Interviewer: The site on this C2 domain-containing protein from Trichonephila mixes aromatic side chains with charged ones. How does a nanobody cover the greasy parts without stranding a charge away from water?

The target sequence: MGRIFFVVYYENQEEKLHLFIKEVAFIQGRTGVTKIRNPFIRIYLLPQGKIFATTKVHFETLSPEYNEKFSEKILYHELEKTFLRFLLCDKMDDETYVSFGHVTVPLTEKNMRRNKMTWRDFERH

The starting nanobody: QVQLQESGGGLVQAGGSLRLSCAVSGITISDYNMYWYRQAPGKQRELVAIIPTDGDPAYADSAKGRFTISRDNTKNTVYLQMDNLKPEDTAVYYCNAGNYLRNYWGQGTQVTVSS

Designer: Numbering runs sequentially along each chain, not by an antibody scheme. The structures and outcomes are all computed, with no assay behind any verdict. Initially, the binder's CDR2 and nearby framework lie against the target's Phe5, Phe26 and Trp119, while CDR1 reaches Glu23 and CDR3 reaches Asn115. Each step is compared with the parent sequence, the best design so far.

Interviewer: The first step combines G55S, Y59F and N99F. What do those binder residues touch?

Designer: Very little. In CDR2, Gly55 grazes the target's Trp119 and Tyr59 its Phe26, while Asn99 in CDR3 brushes Lys22 and Met117. The variant ranks far lower. It has no reliable placement on the target, and the substitutions cannot be judged separately.

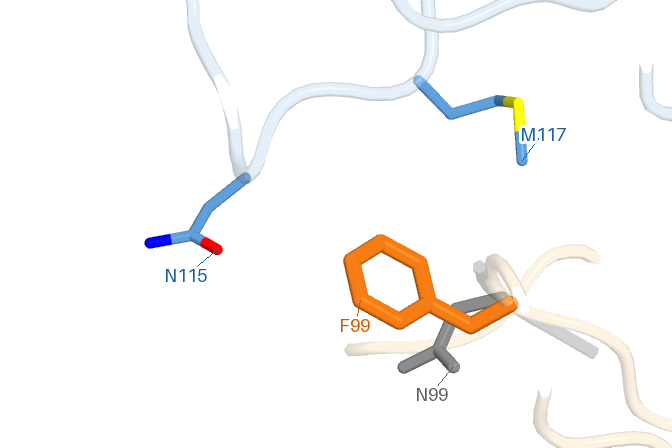
N99F beside the target's Asn115 and Met117, with the old side chain gray, the new one orange and target residues blue. In every panel, a dashed line is a polar contact in that particular model; the description keeps to bonds found in a majority of the models.

Interviewer: What about Y100N in CDR3?

Designer: Tyr100 rests against the target's Asn115 and hydrogen-bonds to it. With asparagine, the design is predicted to bind more tightly and becomes the parent sequence. Asn100 lies against the target's Val7 and Phe20, so the shorter side chain may settle into a spot that tyrosine fits less well.

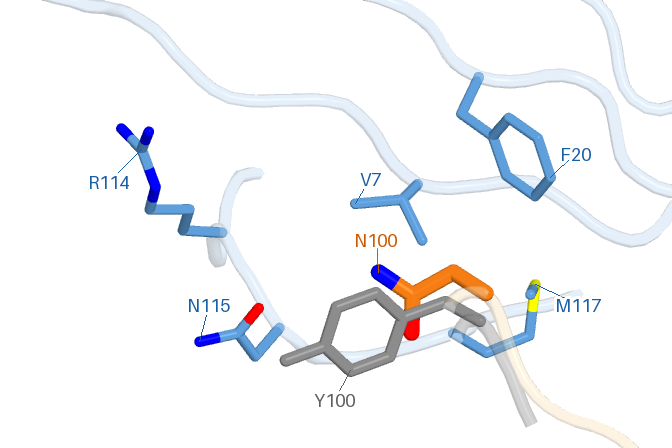
Y100N among the target's Val7, Phe20, Arg114, Asn115 and Met117.

Interviewer: And N33M with Y59D?

Designer: Asn33 in CDR1 sits against the target's Phe5, and Tyr59 skims Phe26. Predicted binding is much weaker, with no trustworthy pose. Methionine may be too long for that space, or the new charge at 59 may be unwelcome.

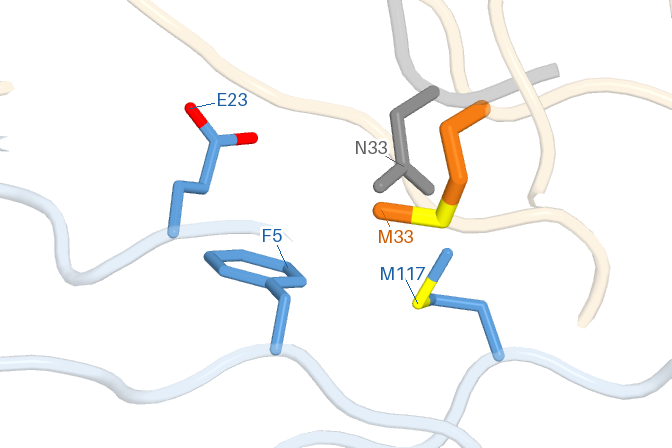
N33M near the target's Phe5, Glu23 and Met117.

Interviewer: Next come I50M and D56E, both in CDR2.

Designer: Ile50 contacts the target's Phe5 and Phe26, and Asp56 has a backbone hydrogen bond with Arg3. These chemically mild substitutions rank far lower. Both positions keep their contacts, and the binder's Leu47 gains one with the target's Ala25, but its Tyr35 loses a hydrogen bond to Lys22. The longer side chains may shift the fit, though the contacts hardly explain so large a drop.

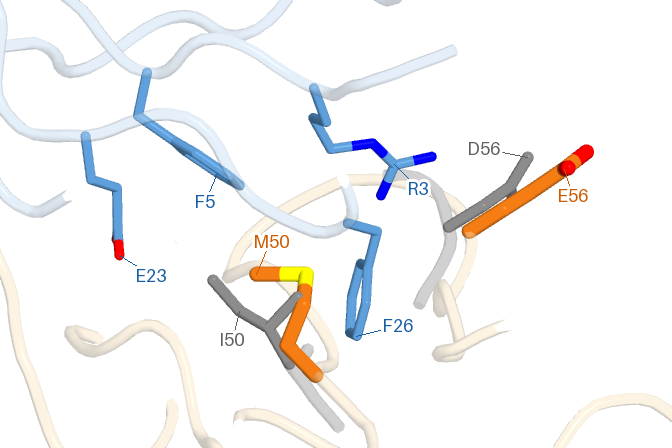
I50M and D56E with the target's Arg3, Phe5, Glu23 and Phe26.

Interviewer: How do N33Q, Y35L and A58W fare together?

Designer: Asn33 meets the target's Phe5, Tyr35 in CDR1 hydrogen-bonds to Lys22 and Glu23, and Ala58 in CDR2 lies against Phe26. The design falls far below the parent sequence, and its placement is uncertain. Leucine cannot make the tyrosine's hydrogen bonds, and tryptophan needs much more room than alanine, so several causes are plausible.

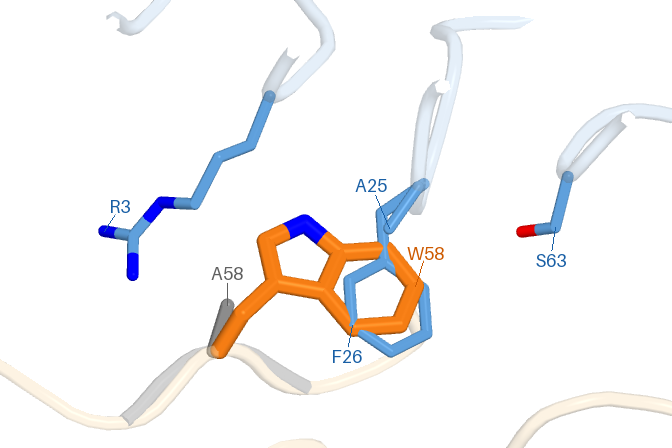
A58W overlaid on the parent's pose, with the target's Arg3, Ala25, Phe26 and Ser63.

Interviewer: What does P52E do alone?

Designer: Pro52 in CDR2 nestles against the target's Phe5 and Trp119. The glutamate variant is predicted to bind much more weakly. No dependable complex emerges, but I infer that a longer, charged side chain is poorly suited to the space by those rings, where it would have to shed water.

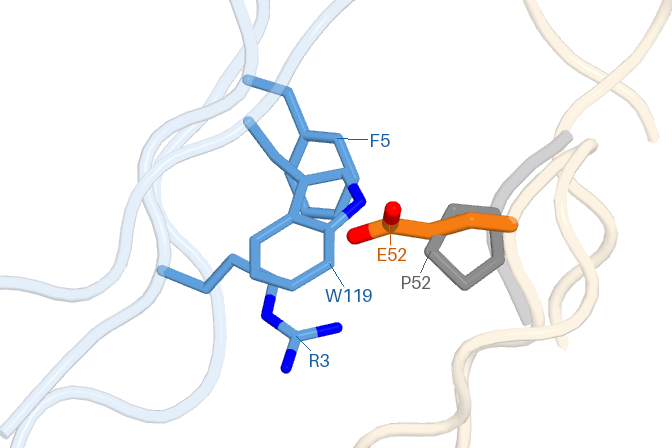
P52E overlaid on the parent's pose, with the target's Arg3, Phe5 and Trp119.

Interviewer: Then Y35T with Y59L?

Designer: Tyr35 bonds to the target's Lys22 and Glu23 and also leans on Glu23, whereas Tyr59 is marginal at Phe26. The pair ranks far lower and leaves the pose unresolved. Threonine has a hydroxyl but probably lacks the reach to replace tyrosine's. Leu59 could contribute too.

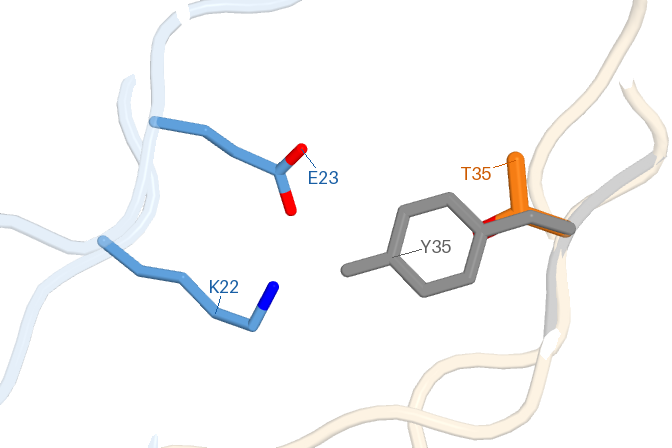
Y35T overlaid on the parent's pose, with the target's Lys22 and Glu23.

Interviewer: What happens with I50V and A58P?

Designer: Both original residues contact the target's Phe26, and Ile50 also reaches Phe5. Here the ranking drops steeply, without a convincing docked arrangement. Valine may leave a gap beside the rings, while proline removes a backbone NH and could distort the strand.

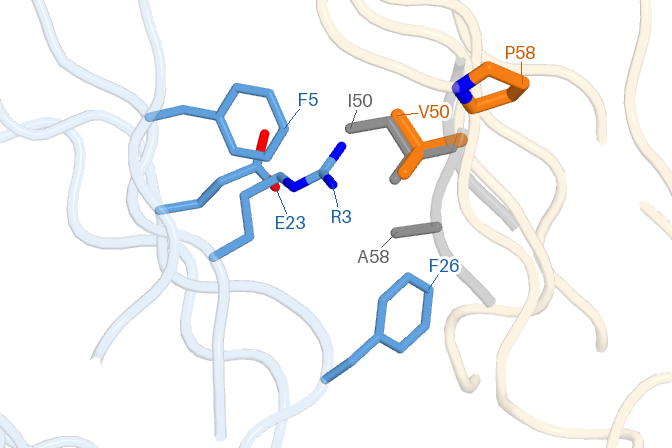
I50V and A58P overlaid on the parent's pose, with the target's Arg3, Phe5, Glu23 and Phe26.

Interviewer: The next step brings P52D, G55A and G98W.

Designer: Pro52 lies against the target's Phe5 and Trp119, Gly55 brushes Trp119, and Gly98 in CDR3 just reaches Lys22. Binding is expected to be much weaker, and no pose is credible. An acid at 52 echoes the glutamate result, but replacing glycines can also restrict the shapes that loops adopt.

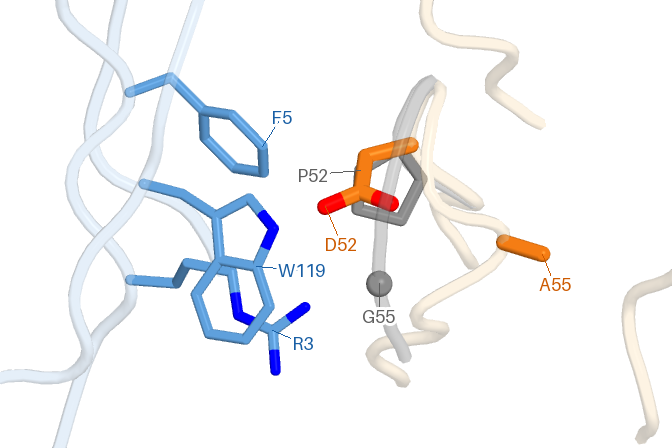
P52D and G55A overlaid on the parent's pose, with the target's Arg3, Phe5 and Trp119.

Interviewer: And A58T by itself?

Designer: Ala58 offers its methyl group to the target's Phe26. Threonine ranks about level, so the parent sequence stays. Thr58 keeps that contact and adds Arg3. There seems to be room for a small branched side chain, though the extra contact brings no clear benefit.

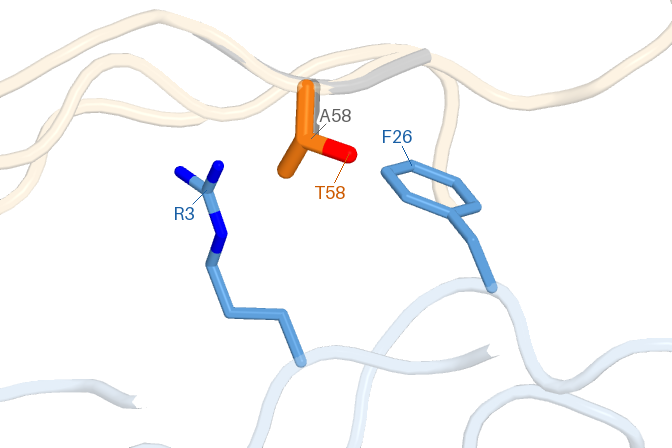
A58T beside the target's Arg3 and Phe26.

Interviewer: What about T53I with A58D?

Designer: Thr53 in CDR2 lightly touches the target's Lys116 and Met117, and Ala58 adjoins Phe26. This combination ranks far lower, with no reliable pose. Although Arg3 is nearby, aspartate may be costly against the phenylalanine ring. Isoleucine also removes a polar group near a lysine, so the cause stays open.

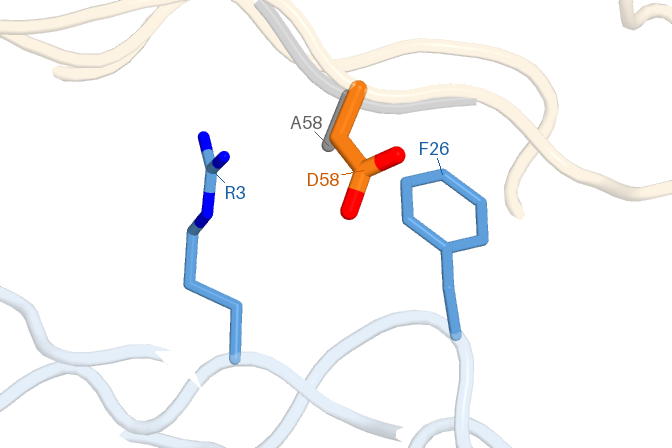
A58D beside the target's Arg3 and Phe26.

Interviewer: How does N100K compare?

Designer: Asn100 sits against the target's Val7 and Phe20. Lysine makes predicted binding much weaker and the placement doubtful. Its long, positive side chain probably suits neither that nonpolar patch nor the neighbouring target residues Arg114 and Lys116.

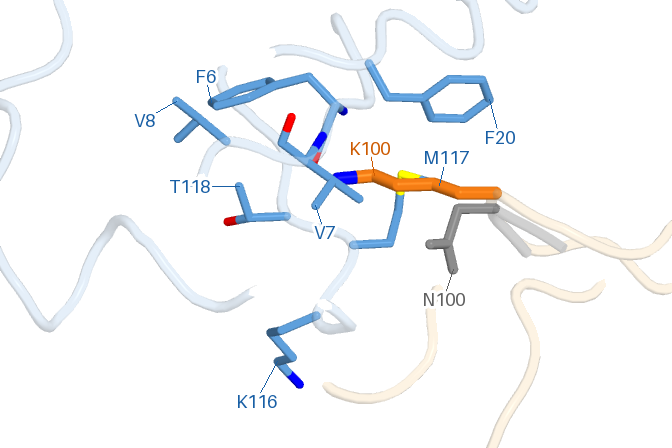
N100K overlaid on the parent's pose, with the target's Phe6, Val7, Val8, Phe20, Lys116, Met117 and Thr118.

Interviewer: Now take P52Y, Y59F and N100Y.

Designer: Pro52 contacts the target's Phe5 and Trp119, Tyr59 grazes Phe26, and Asn100 meets Val7 and Phe20. The variant lands far below the parent sequence and lacks a dependable pose. Tyr100 reverses an earlier gain, but the starting design does dock with it, so I also suspect crowding at 52 or the change at 59.

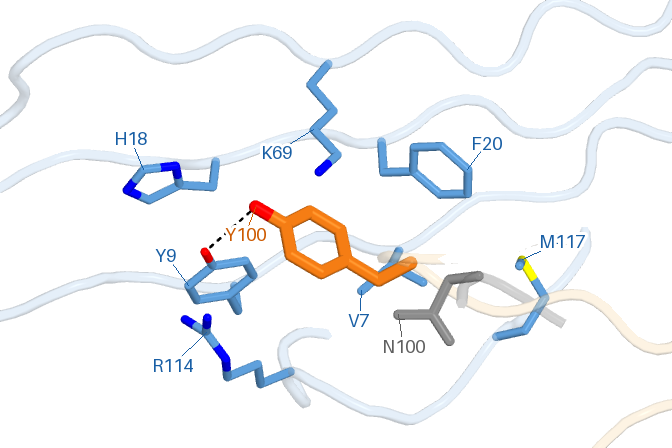
N100Y with the target's Val7, Tyr9, His18, Phe20, Lys69, Arg114 and Met117.

Interviewer: What about D56S together with A58T?

Designer: Asp56 has its backbone hydrogen bond with the target's Arg3, and Ala58 touches Phe26. The pair ranks higher, and both substitutions enter the parent sequence. Ser56 retains the backbone bond, and Thr58 contacts Arg3 and Phe26. Since A58T alone is about neutral, the gain probably comes from serine, possibly in cooperation with threonine. A backbone bond needs no acidic side chain, and a smaller, neutral one may fit more easily.

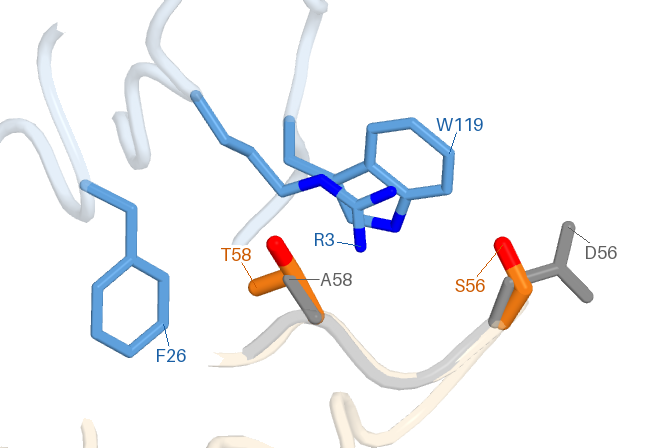
D56S and A58T with the target's Arg3, Phe26 and Trp119.

Interviewer: And N99L on that background?

Designer: Asn99 only brushes the target's Lys22 and Met117. With leucine, the design is predicted to bind much more weakly and has no settled pose. Such faint contacts don't explain the loss. Asparagine may help shape CDR3 or suit the polar surroundings, which would also fit the earlier variant containing N99F.

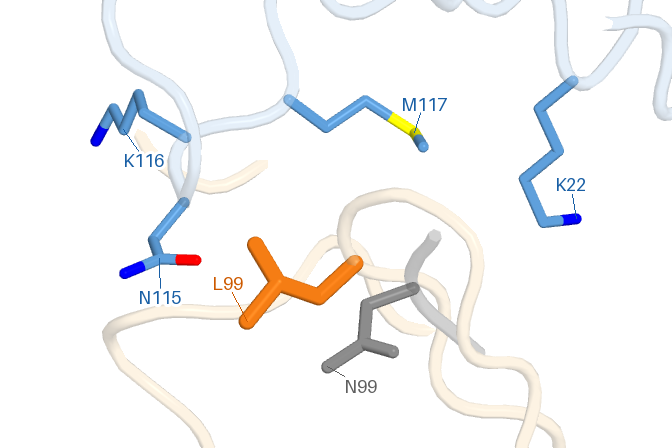
N99L near the target's Lys22, Asn115, Lys116 and Met117.

Interviewer: What do P52A, T53D and N100H do together?

Designer: Pro52 rests against the target's Phe5 and Trp119, and Thr53 skims Lys116 and Met117. In this parent sequence, Asn100 contacts Val7 and Phe20 and hydrogen-bonds to Asn115. The combination ranks higher and is carried forward.

Ala52 now only grazes the rings, while Asp53 forms a salt bridge with Lys116. His100 keeps the asparagine's interactions and also lies against Asn115 and Met117. Elsewhere, the binder's Ser56 gains a hydrogen bond to Arg3. The charge pairing and histidine's compact, polar ring are plausible contributors, but no substitution is isolated.

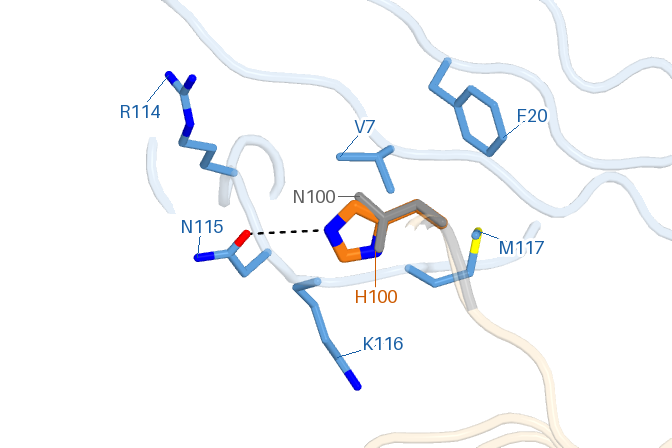
N100H among the target's Val7, Phe20, Arg114, Asn115, Lys116 and Met117.

Interviewer: Which design is best overall?

Designer: That last one, which differs from the start by P52A, T53D, D56S, A58T and Y100H. It ranks far higher than the starting design and has a confidently predicted interface.

Its sequence: QVQLQESGGGLVQAGGSLRLSCAVSGITISDYNMYWYRQAPGKQRELVAIIADDGSPTYADSAKGRFTISRDNTKNTVYLQMDNLKPEDTAVYYCNAGNHLRNYWGQGTQVTVSS

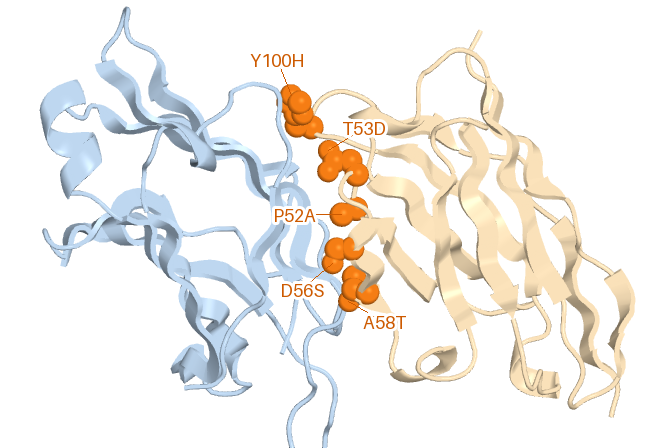
The whole final complex, with the target pale blue, the binder pale orange and side chains that differ from the start as orange spheres.

Interviewer: So what does this target want from a binder?

Designer: The predictions favor modest side chains around its aromatic residues. The binder's Asn33 and Ile50 cover Phe5, while Leu47, Ala60 and a small, uncharged residue at 58, alanine or threonine, cover Phe26. Position 52 accepts proline or, in the final combination, alanine.

They also favor well-placed polar partners: the binder's Tyr35 for the target's Glu23, Asp53 for Lys116, Asp54 for Trp119 and Ser56 for Arg3. At 100, asparagine or histidine can lie against Val7 and Phe20 while hydrogen-bonding to Asn115.

The clearest things to avoid are glutamate at 52, leucine at 99 and lysine at 100, each of which ranks far lower alone. Bulk or negative charge at 58, and replacing Asn33, Tyr35, Ile50, Tyr59 or the loop glycines, also look risky, though that evidence comes only from combined substitutions.